The target is a bacterial transposon-transfer assisting protein: MNIRFTIEEENIIAIYAEDSRETTLENILAAMPYMDEDMRQLAAAAVKKLQAMTDSEFSEREFILTDEE

The starting binder is a nanobody: EVQLLESGGGLVQPGGSLRLSCAASGFLFRYYYMSWVRQAPGKGPEWVSGISGSGSSTYYADSVKGRFTISRDNSKNTLYLQMNSLRAEDTAVYYCARGKIEPSLEDLNYRGQGTLVTVSS

This is the structural model for those sequences.
């Protein structure tokens, strides 16, 4: 795995995940106007990393919800 | 095992106030946009208010603006609705609801059992 996600980034991706990388990105981007600033910054970081992935890399990755802190 | 449990409803006179609470469990509460939805007898559901994950952005239906205040305490996994200047038309079952993307009825994927608010002389 070349792309690493923080626990918080994985949580955001897992919450919005669909079957494909493209639809997952669409969900996060659509939600961002309604996020507060800290969450929006976290979502933007997750989006940047998802954009750097291939569809194959996304489909092979499992994003797991983890309650941090 | 998402659970939402509303409380604080009751009978109140017009002009009165109530504070509703919603206890949340089974999900990462602070990540989710939360809403209050109400359903009056014989009517369809109506979105009332919404709040961002941190609580920094709040949204209200025109019918309740200036009278209702939504808030949350993420340390207690609890959503609140302070209802002031209550009117007979506010009579409804009030539901705490979880959404993901936007402040709309169509985006809500869980709600609780509801708490009844009756505004009557």
């Amino acid at each position: 795995m070349n792309i690493r996600f923080t626990i918080e980034e994985e949580n955001i991706i897992a919450i919005y995940a669909e079957d494909s990388r493209e639809t997952t990105l669409e969900n996060i981007l659509a939600a961002m106007p309604y996020m507060d600033e800290d969450m929006r910054q976290l979502a933007a970081a997750a989006v940047k990393k998802l954009q750097a992935m291939t569809d194959s890399e996304f489909s092979e990755r499992e994003f797991i919800l983890t309650d941090e802190e | 095992e998402v659970q939402l449990l509303e409380s604080g409803g009751g009978l109140v006179q017009p002009g009165g106030s109530l504070r509703l609470s919603c206890a949340a469990s089974g999900f990462l509460f602070r990540y989710y946009y939360m809403s209050w939805v109400r359903q009056a007898p014989g009517k369809g559901p109506e979105w009332v208010s919404g709040i961002s994950g941190s609580g920094s952005s709040t949204y209200y239906a025109d019918s309740v603006k200036g009278r209702f205040t939504i808030s949350r305490d993420n340390s207690k996994n609890t959503l609140y609705l302070q209802m002031n200047s209550l009117r007979a038309e506010d009579t409804a079952v009030y539901y705490c609801a979880r959404g993901k993307i936007e402040p709309s009825l169509e985006d809500l994927n869980y709600r609780g059992q509801g708490t009844l608010v009756t505004v009557s002389s």

All structures and outcomes here are computed predictions, not measurements, and real binding may differ.

## Round 1: Leu28 and Tyr31

What do Leu28Phe and Tyr31Glu do together in the binder's CDR1?

The pair ranks far worse than the starting baseline. Leu28 rests against target Asn11 and Asp67, while Tyr31 hydrogen-bonds to Asn11 and covers the target's Ile12, Ile15 and Met39. The variant cannot be placed reliably. A charge probably suits that hydrophobic patch poorly, though either mutation could contribute.

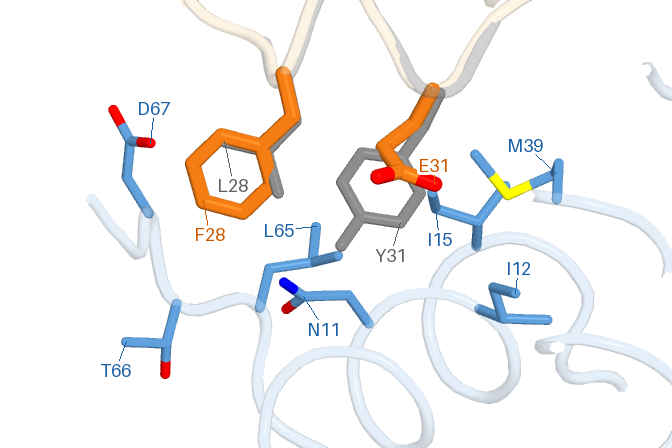
Leu28Phe and Tyr31Glu on the baseline pose near target Asn11, Ile15 and Asp67, with old side chains gray, new ones orange and target residues blue. Throughout, dashed lines are the polar contacts of just the one model drawn; the text follows the consensus of the predictions, so the two can differ.

## Round 2: Gly53

How does Gly53Ala fare in CDR2?

It is predicted to be neutral, and the baseline stays. Glycine grazes target Asp36, and alanine also brushes target Met39. The methyl group seems to fit without adding much.

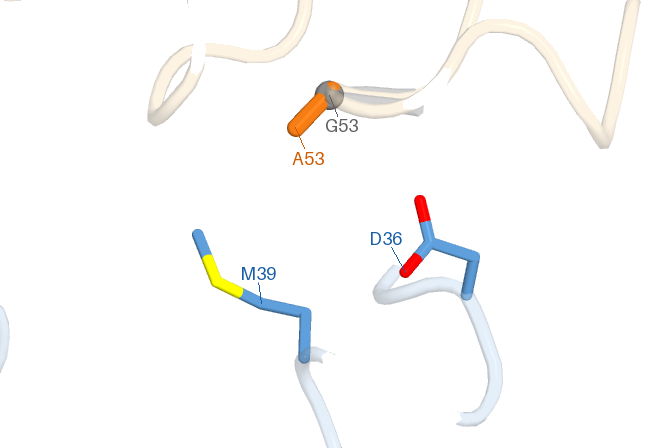
Gly53Ala beside target Asp36 and Met39.

## Round 3: Leu28 and Ile101

What follows from combining Leu28Asn with Ile101Leu in CDR3?

Predicted binding is much weaker. Ile101 lies against target Asn27, Ala30 and Ala31, but the variant's contacts are uncertain. Leucine branches differently and may fit that helical surface less well, while asparagine makes binder position 28 polar. Their effects cannot be separated.

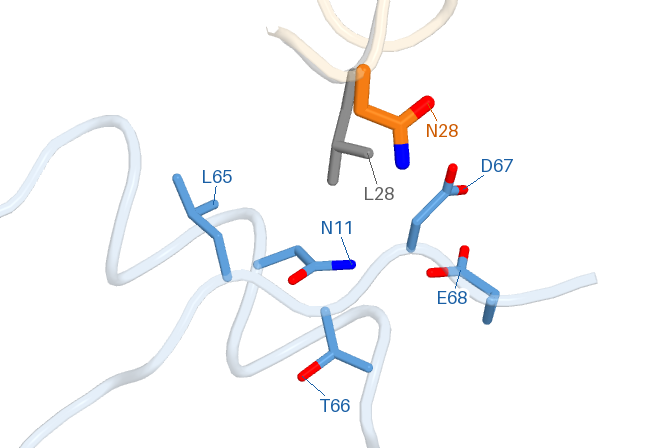
Leu28Asn on the baseline pose near target Asn11 and Asp67.

## Round 4: Leu28 and Ile101 again

What about Leu28Ile with Ile101Val?

This ranks worse than the baseline. Both side chains stay hydrophobic, yet no dependable binding arrangement emerges. Shape or reach may therefore matter at one or both sites.

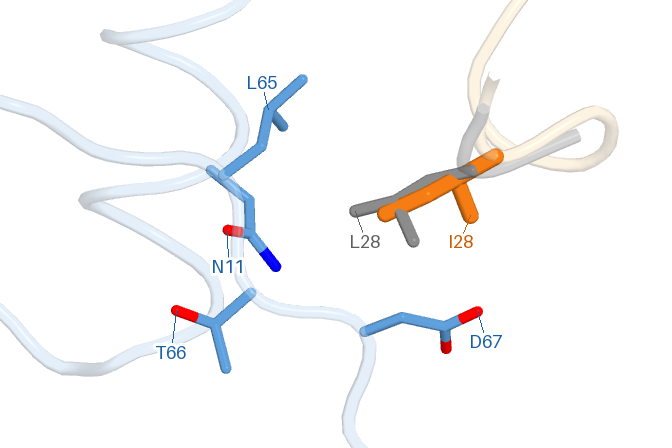
Leu28Ile near target Asn11, Leu65 and Asp67.

## Round 5: An amide at 31

What does Tyr31Gln do alone?

It is predicted to be strongly deleterious, and the binder's placement becomes unclear. Glutamine can form hydrogen bonds, but lacks the broad ring that covers target Ile12, Ile15 and Met39. That suggests the ring's packing matters.

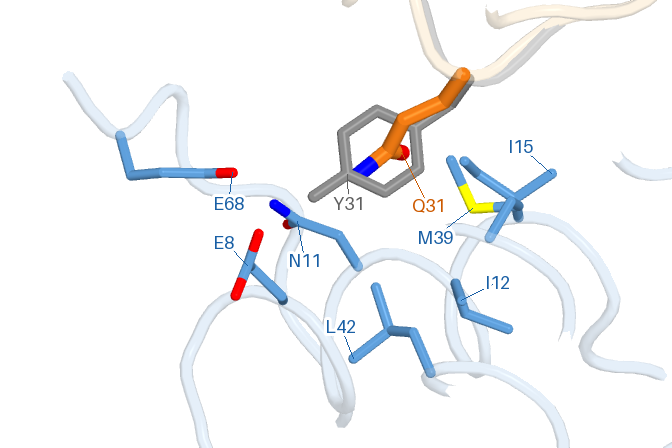
Tyr31Gln on the baseline pose near target Asn11, Ile12 and Met39.

## Round 6: A positive charge at 31

How does Tyr31Arg compare?

It ranks far below the baseline, with no trustworthy model of its contacts. Although target Glu8 and Glu68 are nearby, a flexible, charged side chain apparently cannot replace tyrosine on the hydrophobic patch.

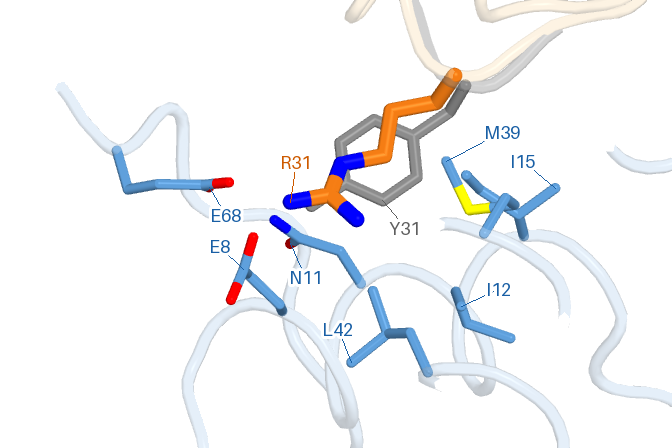
Tyr31Arg on the baseline pose near target Glu8, Ile15 and Glu68.

## Round 7: Lys100

What is the effect of Lys100Ile in CDR3?

Predicted binding is weaker. Lys100 lies along target Ile15 and Tyr16, hydrogen-bonding through its side chain to the Ile15 backbone and through its own backbone to Tyr16. Isoleucine's contacts are unresolved, but its side chain cannot donate a hydrogen bond, which may explain the loss.

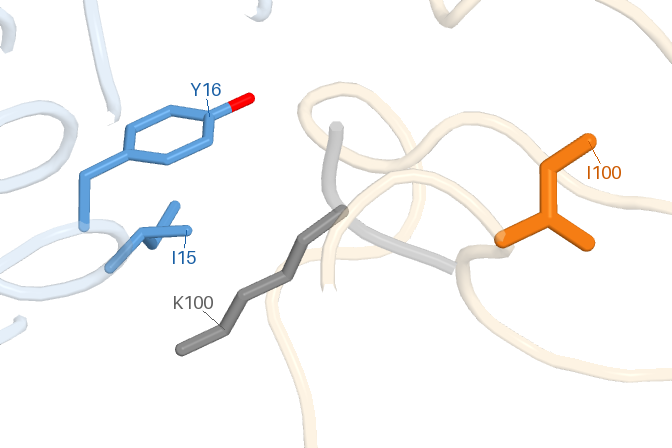
Lys100Ile on the baseline pose beside target Ile15 and Tyr16.

## Round 8: Lys100 again

And the smaller Lys100Val?

It too ranks worse than the baseline and leaves the complex uncertain. Both replacements are branched and nonpolar, so lysine's reach and amino group are plausibly what is missing.

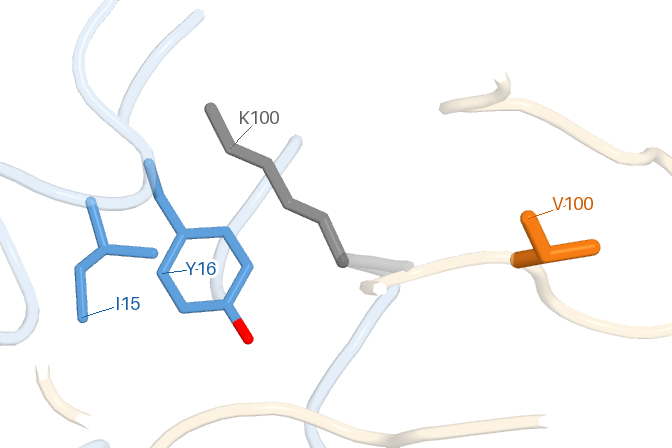
Lys100Val on the baseline pose beside target Ile15 and Tyr16.

## Round 9: Ser54

What happens with Ser54Gly in CDR2?

It ranks far better and becomes the baseline. Serine touches target Asp36 and hydrogen-bonds to it through both side chain and backbone. Glycine keeps only the backbone bond, but binder Gly53 now adds another. Elsewhere, binder Arg30 gains a salt bridge to target Glu8, and binder Tyr31 meets target Glu68. Glycine's flexibility may let the loop settle around the aspartate, outweighing the lost hydroxyl.

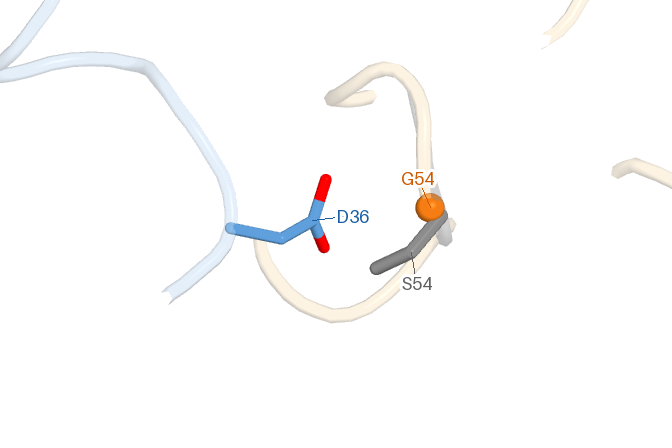
Ser54Gly beside target Asp36.

## Round 10: Tyr32

With Gly54 in place, what does Tyr32Arg do in CDR1?

Predicted binding is far weaker. Tyr32 leans on target Ile15, whereas the variant has no reliable placement. Charged arginine is probably a poor partner for that nonpolar side chain.

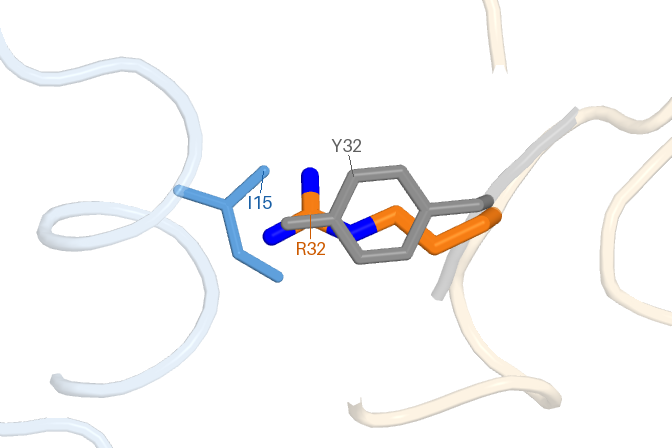
Tyr32Arg on the baseline pose beside target Ile15.

## Round 11: Arg30 and Tyr31

How do Arg30His and Tyr31Trp fare together?

They are predicted to be strongly deleterious. Arg30 forms salt bridges with target Glu8 and Glu68, while histidine only grazes Glu68. Tryptophan still covers the hydrophobic patch but loses tyrosine's hydrogen bonds to target Asn11 and Glu68. Binder Leu28 trades target Asn11 for Leu65, and binder Tyr59 gains contact with target Tyr34. The new packing apparently cannot offset the lost polar bonds.

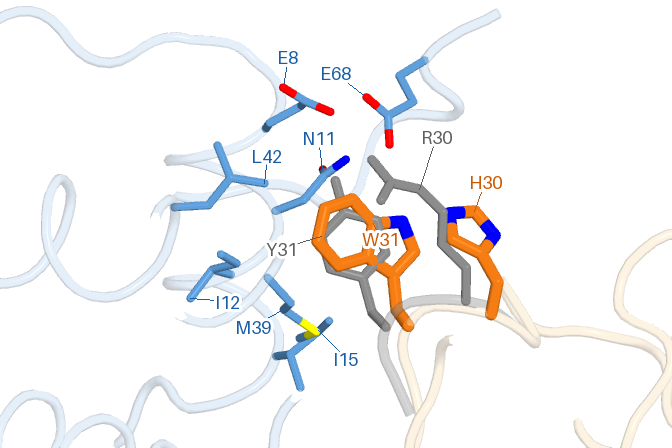
Arg30His and Tyr31Trp near target Glu8, Asn11, Ile15 and Glu68.

## Round 12: Tyr32 and Glu102

What comes of Tyr32Val with Glu102Tyr in CDR3?

The pair ranks far worse. In the baseline, Tyr32 contacts target Ile15 and Glu102 contacts target Tyr34, but the new arrangement is uncertain. Valine may be too short, the new tyrosine too bulky, or both.

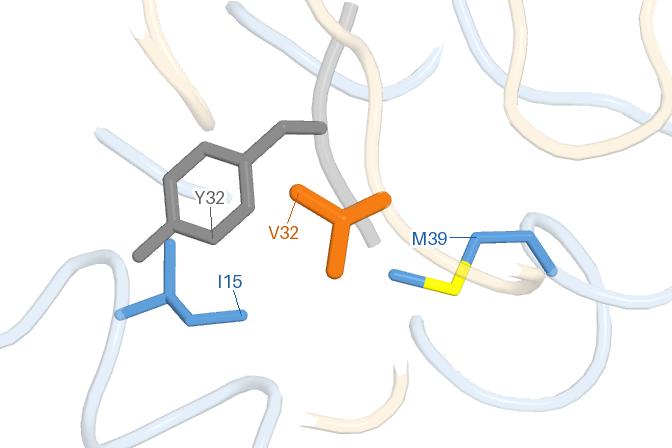
Tyr32Val near target Ile15 and Met39.

## Round 13: Arg30

What does Arg30Thr do by itself?

Predicted binding is weaker. The salt bridges to target Glu8 and Glu68 give way to a faint touch on Met39, and binder Tyr31 stops packing against Glu68. This acidic area seems to favor a long, positive side chain.

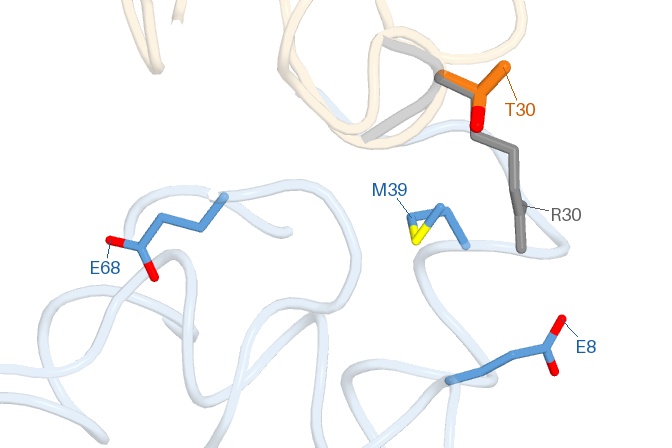
Arg30Thr near target Glu8, Met39 and Glu68.

## Round 14: Ser57 and Tyr59

How does CDR2 respond to Ser57Arg with Tyr59Thr?

The variant ranks far worse and cannot be positioned with confidence. Ser57 only skims target Asp36, as Tyr59 does target Tyr34, so these contacts do not explain so large a loss.

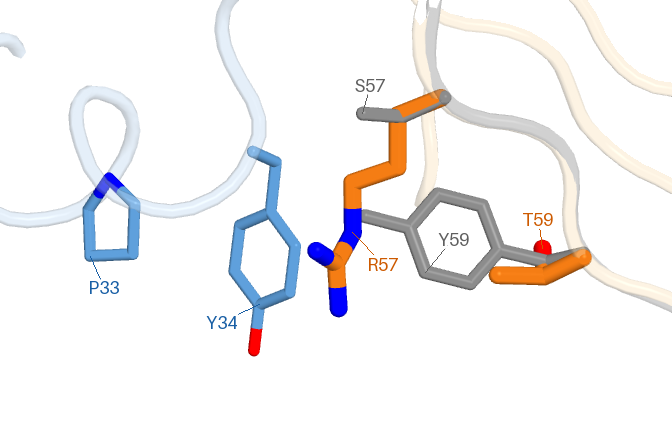
Ser57Arg and Tyr59Thr on the baseline pose near target Pro33 and Tyr34.

## Round 15: Ser52

What is expected of Ser52Lys in CDR2?

It is predicted to be highly deleterious. Ser52 hydrogen-bonds to target Asp36, while lysine yields no dependable complex. Despite its complementary charge, lysine is probably too long for a loop fitted closely around the aspartate.

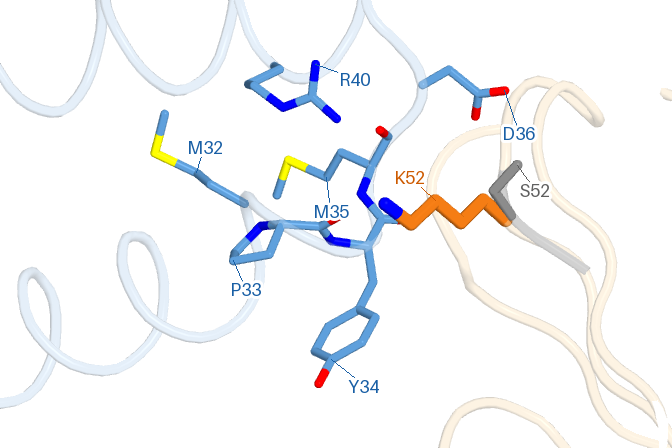
Ser52Lys on the baseline pose near target Tyr34, Met35 and Asp36.

## Round 16: Ser57

Where does Ser57Asp rank?

It ranks about level with the baseline and is not kept. A glancing contact with target Asp36 becomes a close approach of like charges. Repulsion might be expected, and the contacts do not explain why it is tolerated.

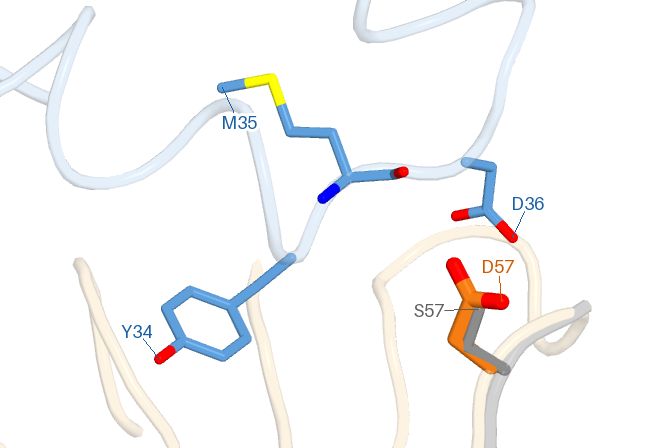
Ser57Asp near target Tyr34, Met35 and Asp36.

## Round 17: Ser52 and Gly54

What if Ser52Tyr is paired with Gly54Tyr?

Predicted binding is much weaker. Both original residues hydrogen-bond to target Asp36, and the variant's contacts cannot be trusted. Either large ring could crowd this compact loop.

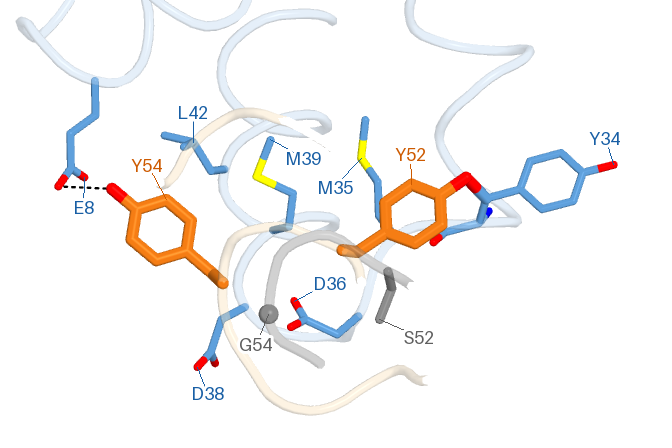
Ser52Tyr and Gly54Tyr near target Tyr34, Asp36 and Met39.

## Round 18: Tyr33 and Asp107

What results from Tyr33Ile in CDR1 with Asp107Gly in CDR3?

The pair ranks better, and both mutations join the baseline. Neither original residue contacts the target steadily. Ile33 just reaches target Tyr34, and Gly107 makes no lasting contact. Binder Tyr59 now settles against Tyr34, while binder Tyr31 and Lys100 lose packing with target Glu68 and Ile15, respectively. The loops may adjust indirectly, but the contacts give no clear explanation, and neither mutation can take the credit alone.

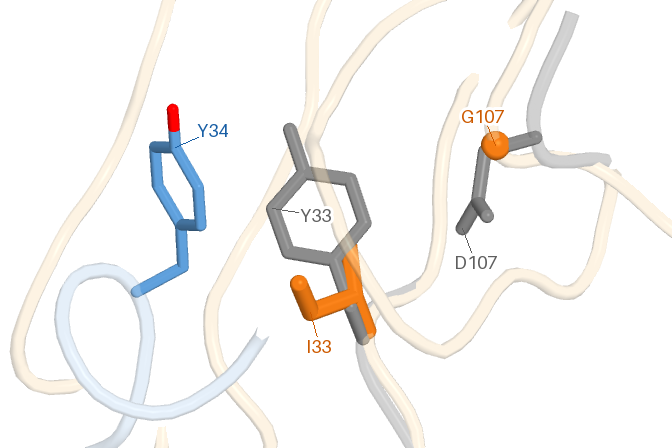
Tyr33Ile and Asp107Gly, with target Tyr34.

## Round 19: Tyr32 again

How does Tyr32Arg fare on this new baseline?

Again it ranks far worse. Tyr32 still rests on target Ile15, and arginine again leaves the placement unresolved. The same result in two backgrounds supports a role for the ring's packing.

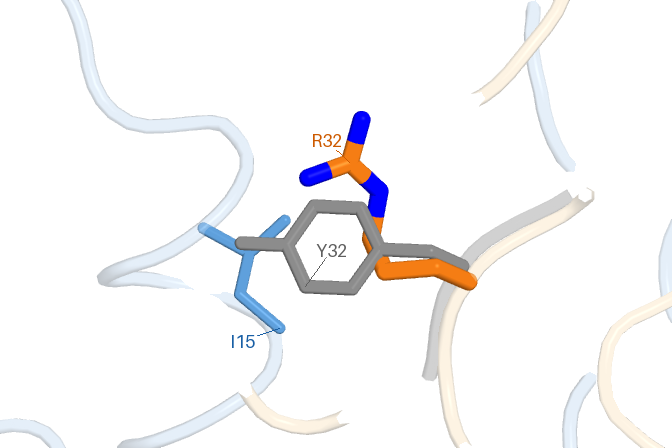
Tyr32Arg on the baseline pose beside target Ile15.

## What the predictions favor

The best design carries Tyr33Ile, Ser54Gly and Asp107Gly, ranks far better than the start and has a confidently modelled interface.

Its sequence is: EVQLLESGGGLVQPGGSLRLSCAASGFLFRYYIMSWVRQAPGKGPEWVSGISGGGSSTYYADSVKGRFTISRDNSKNTLYLQMNSLRAEDTAVYYCARGKIEPSLEGLNYRGQGTLVTVSS

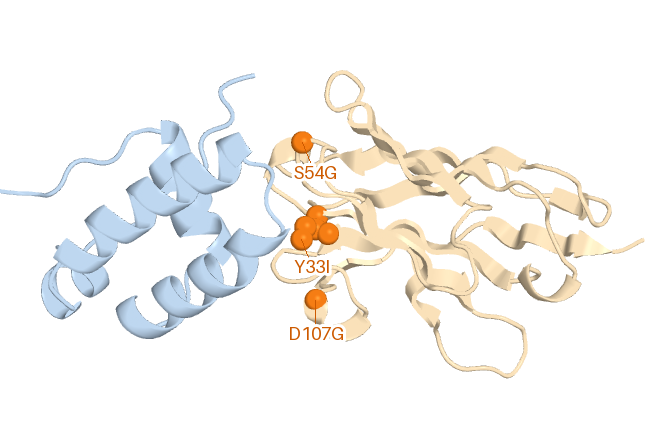
The final complex, with the target pale blue, the binder pale orange and the side chains that differ from the start as orange spheres.

In CDR1, the predictions favor Tyr31, which combines a hydrogen bond to target Asn11 with packing over Ile12, Ile15 and Met39. They also favor Tyr32 against target Ile15 and a positive Arg30 opposite target Glu8.

In CDR2, they favor small residues around target Asp36, especially glycine at 54. Binder Ser52 and Ser56 hydrogen-bond to the aspartate through their side chains, and positions 53 to 56 through the backbone.

In CDR3, they favor the long, hydrogen-bonding Lys100 beside target Ile15 and Tyr16. Binder Leu28 and Ile101 supply nonpolar packing, and binder Tyr59, Glu102 and Pro103 meet target Tyr34, though none of these five is tested alone. Binder Ile33 and Gly107 are supported only as a pair.

The predictions argue against replacing the binder's tyrosines at 31 and 32, removing its positive side chains at 30 and 100, or adding bulk to the loop around target Asp36, even when the added charge looks complementary.